# Side-chain replacements in a minibinder against a PbsX-like regulator

Target, a PbsX-like transcriptional regulator from Alcanivoracaceae (possibly one domain of it): MKNPKQLIGQRISLLRRARHLTQNDLAEGVGVDSRHISRLETGKYFPSLDTLVTMSKVLGVELQEFFLFPSVETESEMREALVAIAEEAPEPVLREILSFARNQLAQRRGAD

Starting design, an 87-residue minibinder: GAAEEAARQQRVAGRLIILFAQFAYAMARKPGSPEAIRLAREIRAEFKKVTDDRAFRLLMQILRAILRQGAEKAARDRRRFKRERGD

Backbone model:
């Protein structure tokens, strides 16, 4: 998940699926071959600016949505975030978080 | 001629799309990193070559969103460091 072409391709696929469109549906709306959409979504190459604009209109999203990648947290950042949550969470929320985390860890260690 | 200039502007926009993807990724991970700074410089240099007003507005719209996301990440990072120091 570190190749920018793949990140943009995954954003295109996510936004398309959220609209319940097939690759063929999006290709038809954009005016391109469905193989072109498939190649964009799998990160074979970058879309042109004009293709992004046309896709944004077909999908009903702002152009910049294709570039708003989810923050990728490192393990260290995730650990820091968990500490901050523990320090800020009200006691009832903290109990729920702790119960969930303990159950998840027990499940992963069970019977293996 | 006009066709040659249009082709040049298309190539400039294409390079900016690549740089934007790289920059957005860097800014989502660590704003202010050497990689993010280098990409910002490359983007600035390539933007100087954009002469089409419509392309300029669209590309700037994307850049502003990337910068806003990076600023929000930087602000979250500063709040995390402040709490860790016990201030």
């Amino acid at each position: 998940m570190k190749n920018p072409k793949q990140l943009i391709g995954q954003r295109i696929s996510l936004l398309r699926r959220a609209r319940h469109l097939t690759q063929n549906d999006l290709a038809e709306g954009v005016g391109v071959d469905s193989r072109h959409i498939s190649r964009l979504e799998t990160g074979k190459y970058f879309p042109s600016l004009d293709t992004l604009v046309t896709m944004s209109k077909v999908l009903g999203v702002e152009l910049q949505e294709f570039f708003l990648f989810p923050s990728v947290e490192t393990e260290s950042e995730m650990r820091e975030a968990l500490v901050a949550i523990a320090e800020e969470a009200p006691e009832p929320v903290l109990r729920e978080i702790l119960s969930f985390a303990r159950n998840q860890l027990a499940q992963r260690r069970g019977a293996d | 001629g006009a066709a040659e200039e249009a082709a040049r502007q298309q190539r400039v926009a294409g390079r900016l799309i690549i740089l934007f993807a790289q920059f957005a990724y860097a800014m989502a991970r660590k704003p202010g990193s050497p990689e993010a700074i280098r990409l910002a410089r490359e983007i600035r240099a390539e933007f100087k070559k954009v002469t089409d007003d419509r392309a300029f507005r669209l590309l700037m719209q994307i850049l502003r969103a990337i910068l806003r996301q990076g600023a929000e990440k930087a602000a979250r990072d500063r709040r995390r460091f402040k709490r860790e120091r016990g201030d």

The site was a largely hydrophobic surface of the target that included Phe46, Leu49, Leu52, Leu63 and Phe67, bordered by the N-terminal region and the loop beginning at Leu68. The binder covered it with helices 1 and 3.

All structures and outcomes here were computed, so each verdict reflects a predicted interface and not a measured affinity. Each variant made one replacement in the binder, starting from the working design, meaning the best design up to that point.

## 1. I62F

Ile62, on binder helix 3, rested against target Leu63 and Phe67. Replacing it with phenylalanine was predicted to be very damaging. The variant could not be placed reliably on the target, so its contacts were unknown. A rigid ring may have been too large for the space that isoleucine filled.

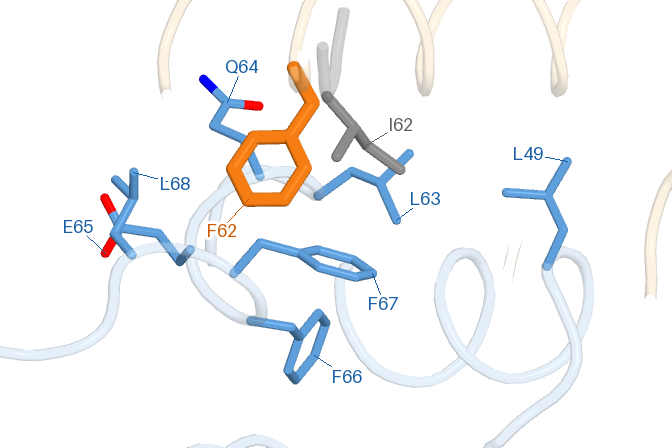
I62F laid onto the earlier design's pose, with the old side chain gray, the new one orange and target residues, including Leu63 and Phe67, blue. Throughout, dashed lines are the polar contacts of just the one model drawn; the description keeps to bonds found in a majority of the models.

## 2. Q69E

Glutamate replaced helix 3 residue Gln69, which touched target Leu68 and hydrogen-bonded to the backbone of target Phe69. Predicted affinity decreased sharply. Glu69 still touched Leu68, but the hydrogen bond disappeared, the binder shifted, and its Tyr25 left target Lys2. Glutamine's amide can donate a hydrogen bond and a carboxylate cannot, which probably explained the loss.

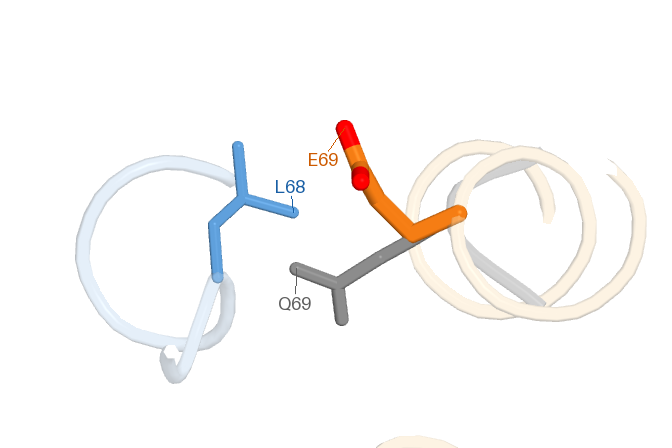
Q69E beside target Leu68, with the old binder laid onto the new pose.

## 3. A21F

Ala21 on helix 1, which lay against target Pro4, Ile8 and Phe46, became phenylalanine. This variant scored far below the working design. The ring reached target Leu7, Phe67 and Phe69 as well as Pro4 and Ile8, but it lost Phe46 and the pose moved. Despite its wider reach, it probably wedged the helix out of a close fit.

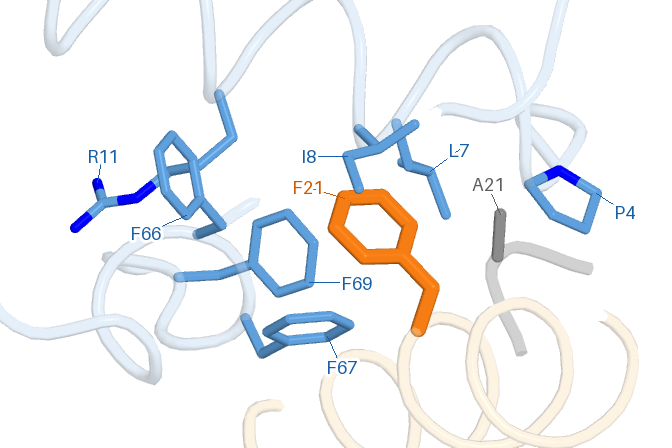
A21F among target Pro4, Leu7, Ile8, Phe67 and Phe69.

## 4. L59K

Leu59 on helix 3 made a hydrophobic contact with target Leu49. Lysine in its place was computed to be strongly unfavorable, and no dependable binding pose emerged. A likely cause was the cost of drawing a charged group out of water and onto a nonpolar surface.

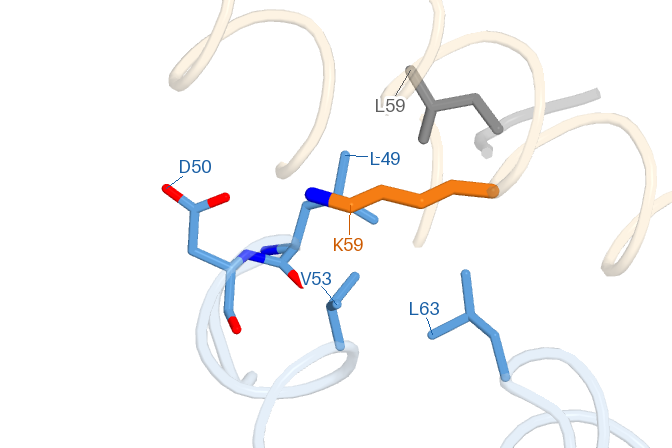
L59K laid onto the earlier design's pose, near target Leu49, Asp50, Val53 and Leu63.

## 5. A65V

Valine took the place of Ala65, a helix 3 residue in contact with target Gln64. The replacement was predicted to be very harmful. Val65 kept that contact, while binder Gln69, one turn along, lost its packing against target Leu68. The branched side chain may have crowded this region, and valine also suits a helix less well than alanine.

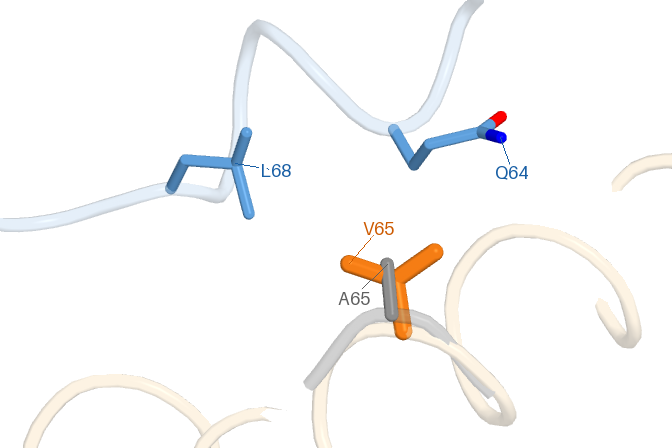
A65V with target Gln64 and Leu68.

## 6. I66V

Ile66 on helix 3, which leaned on target Phe67, was shortened to valine. This was predicted to be tolerated, with no clear gain, so the working design kept isoleucine. Val66 only grazed Phe67 and the pose shifted, suggesting that full contact from this position was dispensable.

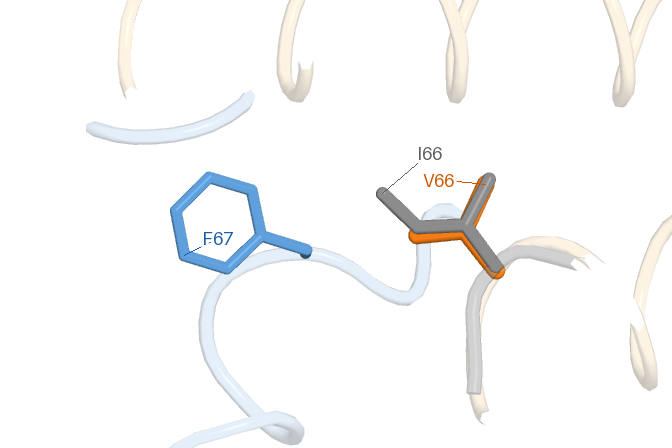
I66V next to target Phe67.

## 7. A24G

Glycine replaced Ala24 on helix 1, removing a methyl group that touched target Phe69. Predicted affinity increased, and A24G entered the working design.

Gly24 itself only brushed target Phe67 and Phe69, but the binder settled differently. Its Ile18 gained target Pro4, its Ala65 gained target Leu68, and its Tyr25 exchanged target Lys2 for Met1. Glycine usually costs helix stability, so the benefit plausibly came from making room for a better fit elsewhere.

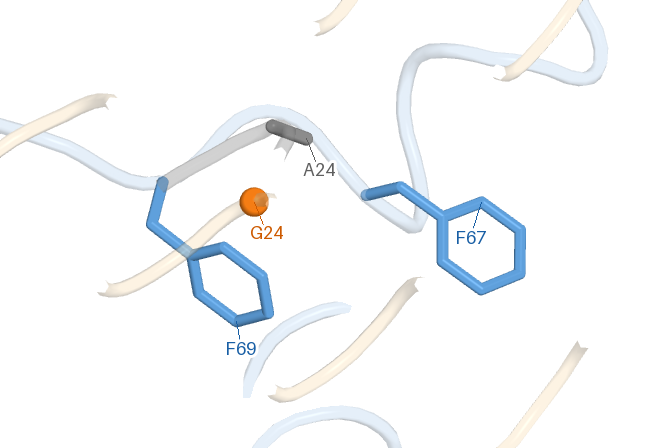
A24G beside target Phe67 and Phe69.

## 8. L58M

In the working design, Leu58 on helix 3 sat against target Leu49 and Leu63. Methionine there caused a large decrease in predicted affinity and left the pose uncertain. Both residues are hydrophobic and similar in size, so leucine's branched, less flexible shape may have mattered, though no contacts were available to confirm this.

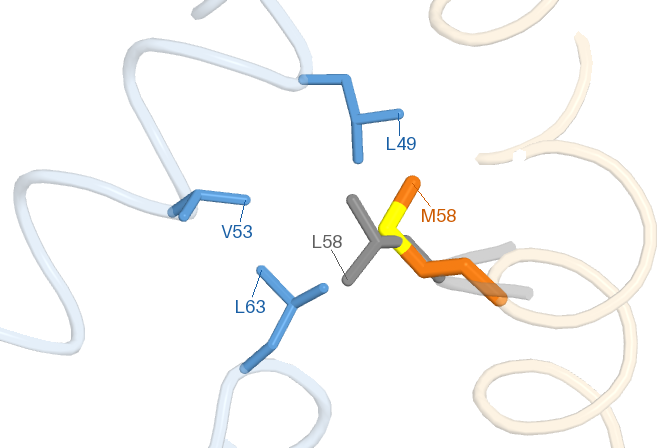
L58M laid onto the earlier design's pose, with target Leu49, Val53 and Leu63.

## 9. L58Y

The same binder leucine, with its contacts to target Leu49 and Leu63, was changed to tyrosine. The variant scored far below the working design and had no trustworthy placement. Taken with methionine, this suggested that the patch called for leucine's particular shape, which neither a flexible chain nor a larger ring supplied.

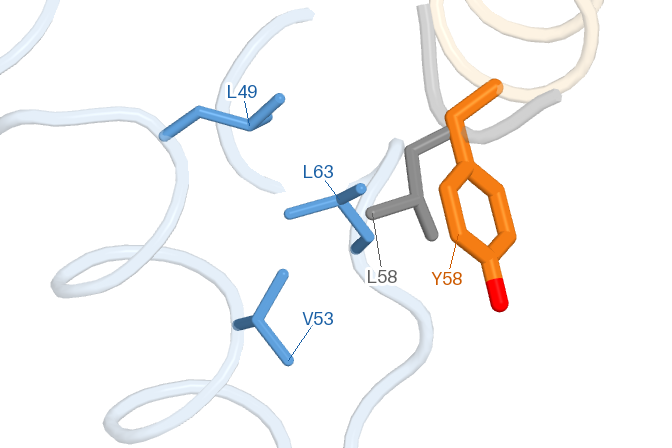
L58Y near target Leu49, Val53 and Leu63, laid onto the earlier design's pose.

## 10. Q69W

Tryptophan replaced binder Gln69, which touched target Leu68 and hydrogen-bonded to the Phe69 backbone. The change was computed to be highly unfavorable, and the complex could not be modelled with confidence. Tryptophan can donate a hydrogen bond, but its bulky ring probably could not put the donor where glutamine did.

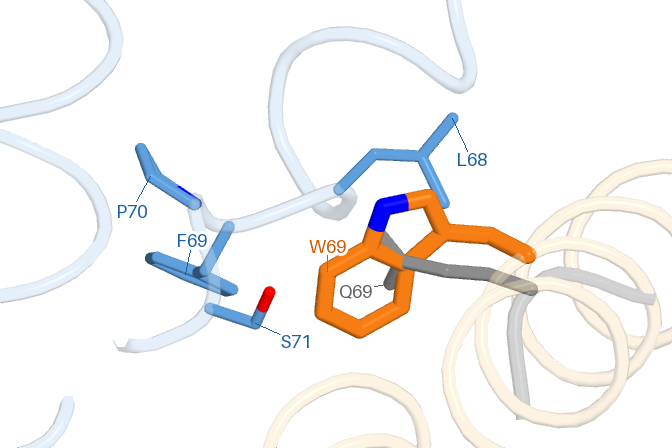
W69, from the Q69W replacement, laid onto the earlier design's pose beside target Leu68, Phe69, Pro70 and Ser71.

## 11. F20Y

Phe20 on helix 1 met target Phe67, and tyrosine added a hydroxyl to its ring. This was predicted to be severely damaging. No reliable pose was found. The hydroxyl may have been buried without a partner, either at the interface or between the binder's own helices.

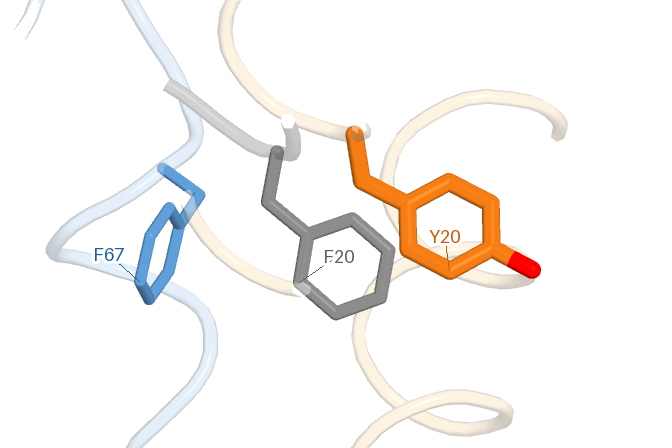
F20Y laid onto the earlier design's pose, next to target Phe67.

## 12. A21S

Binder Ala21, now in contact with target Pro4 and Ile8, became serine. Predicted affinity decreased greatly. Ser21 held on to Pro4 but lost Ile8 as the pose shifted. Together with A21F, this suggested that the position needed a side chain that was both small and nonpolar.

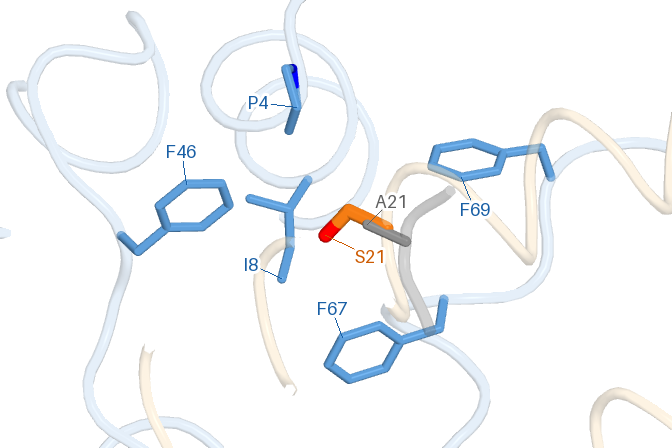
A21S among target Pro4, Ile8, Phe46, Phe67 and Phe69.

## 13. G24L

Leucine replaced binder Gly24, which made only glancing contact with target Phe67 and Phe69. The variant scored far below the working design, without a convincing pose. Glycine had outscored alanine and now leucine, consistent with the target's rings leaving little room for a side chain here.

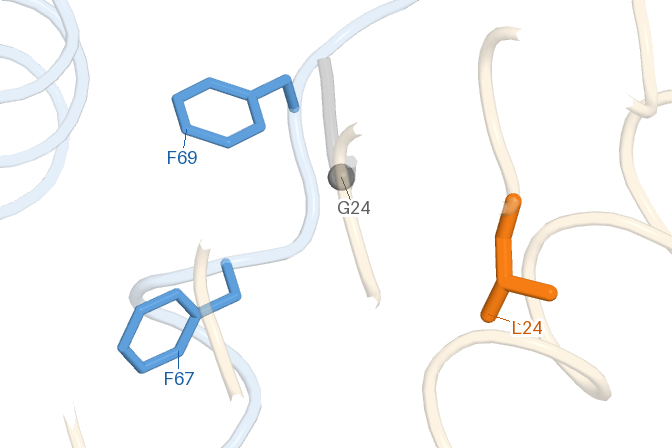
G24L laid onto the earlier design's pose, beside target Phe67 and Phe69.

## 14. I17L

Ile17 on helix 1, nestled against target Phe46, Leu52 and Phe67, was exchanged for its isomer leucine. The replacement was predicted to be advantageous and was carried forward alongside A24G.

Leu17 kept those contacts and added target Leu49, which binder Leu59 no longer touched. Binder Ala21 traded target Ile8 for Phe46 and Phe67, and binder Arg29 gained packing against target Ser71. Moving the branch point away from the backbone probably let the side chain fit the hydrophobic patch better without adding bulk.

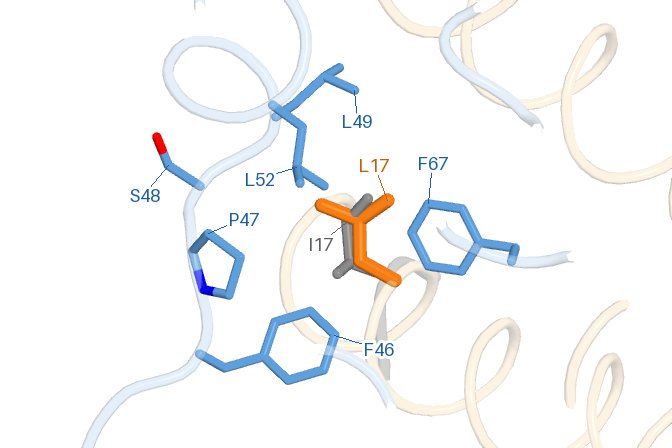
I17L with target Phe46, Leu49, Leu52 and Phe67.

## 15. I66F

Binder Ile66, still against target Phe67, was enlarged to phenylalanine. This was predicted to be very harmful. The ring touched target Phe67 and Leu68, and binder Leu58 gained target Val53. However, the pose moved, and binder Arg29 lost its packing against target Ser71 and its hydrogen bonds to the backbone of target Pro70 and Val72. Since valine had been tolerated, excess bulk was the likely problem.

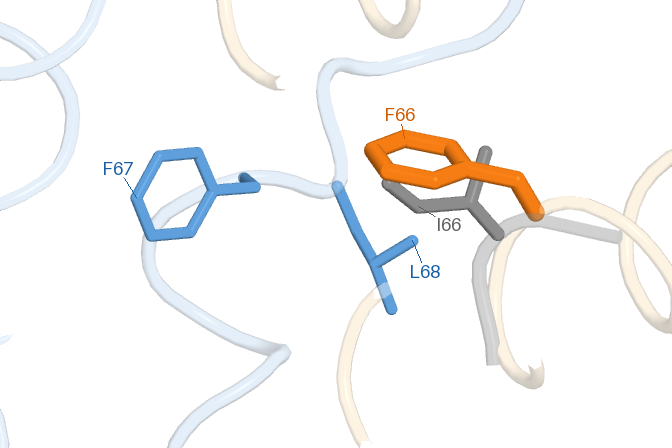
I66F beside target Phe67 and Leu68, with the old binder laid onto the new pose.

## 16. V12I

Val12 on helix 1 had no consistent contact with the target. Isoleucine there was predicted to be harmless, but it offered no clear advantage and was not kept. Ile12 made no lasting contact either, which probably explained the indifference.

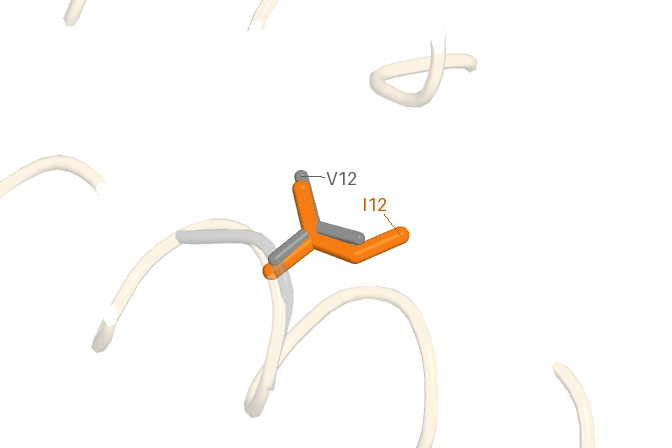
V12I, with no target residue close enough to be drawn.

## 17. R76T

Threonine replaced Arg76 on helix 3, which just skimmed target Ser71. Predicted affinity was essentially unchanged, and arginine stayed in the working design. Thr76 had no persistent target contact, suggesting that the original light touch contributed little.

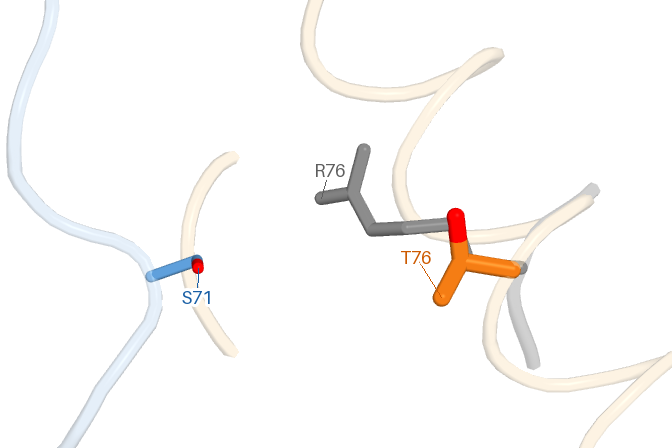
R76T near target Ser71.

## 18. E35Q

Glu35, on helix 2, lay against target Met1 and was changed to uncharged glutamine. The variant scored about level with the working design and was not adopted. Gln35 preserved the contact, which apparently did not depend on a negative charge.

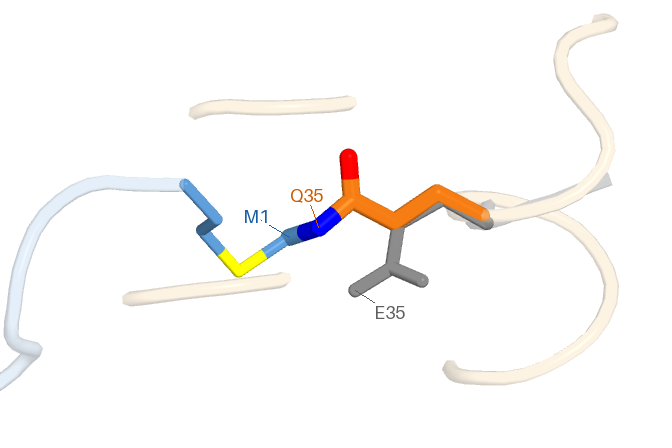
E35Q beside target Met1, with the old binder laid onto the new pose.

## 19. Q61K

Lysine replaced Gln61 on helix 3, a hydrogen-bond partner of target Gln64. The change was computed to be neutral, so glutamine remained. Lys61 lost the hydrogen bond but rested against Gln64 and formed a salt bridge with target Glu62. The new interactions may simply have offset the old one.

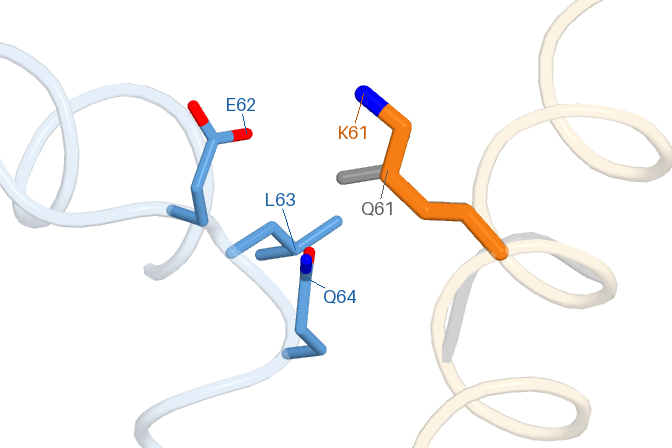
Q61K with target Glu62, Leu63 and Gln64.

## The best design and what the predictions favored

The best design carried A24G and I17L. It scored far above the start, and its interface was predicted with confidence.

Final sequence: GAAEEAARQQRVAGRLLILFAQFGYAMARKPGSPEAIRLAREIRAEFKKVTDDRAFRLLMQILRAILRQGAEKAARDRRRFKRERGD

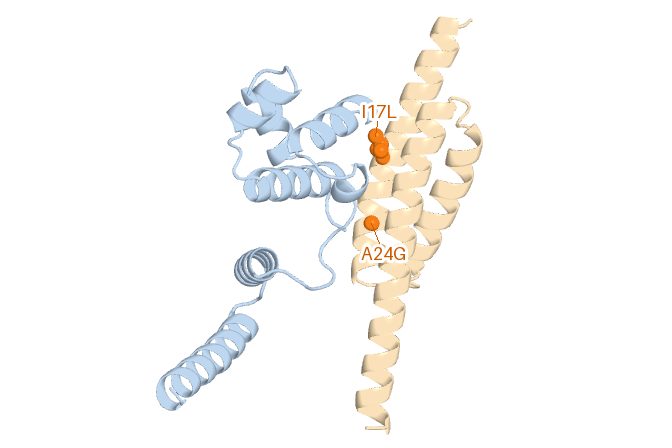
The whole final complex, with the target pale blue, the binder pale orange and the side chains that differ from the start as orange spheres.

The predictions favored a closely fitted hydrophobic core, with binder Leu17, Phe20, Leu58 and Ile62 covering target Phe46, Leu49, Leu52, Leu63 and Phe67. Shape appeared to matter, since leucine outscored isoleucine at 17 and methionine at 58. Small residues were preferred around this core: alanine at binder positions 21 and 65, and glycine at 24.

Along the target's loop, binder Gln69 hydrogen-bonded to the Phe69 backbone, and glutamine was strongly preferred to both alternatives tried. Binder Arg29 bonded to the backbone of target Pro70 and Val72, although it was never varied. Binder positions 12, 35, 61 and 76 accepted the replacements tried, and 66 accepted valine.

The predictions argued against extra bulk at binder positions 21, 24, 58, 62, 65, 66 and 69, against hydroxyls at 20 and 21, and against lysine at 59 or glutamate at 69. They favored side chains that fitted the available space over larger ones that touched more of the target.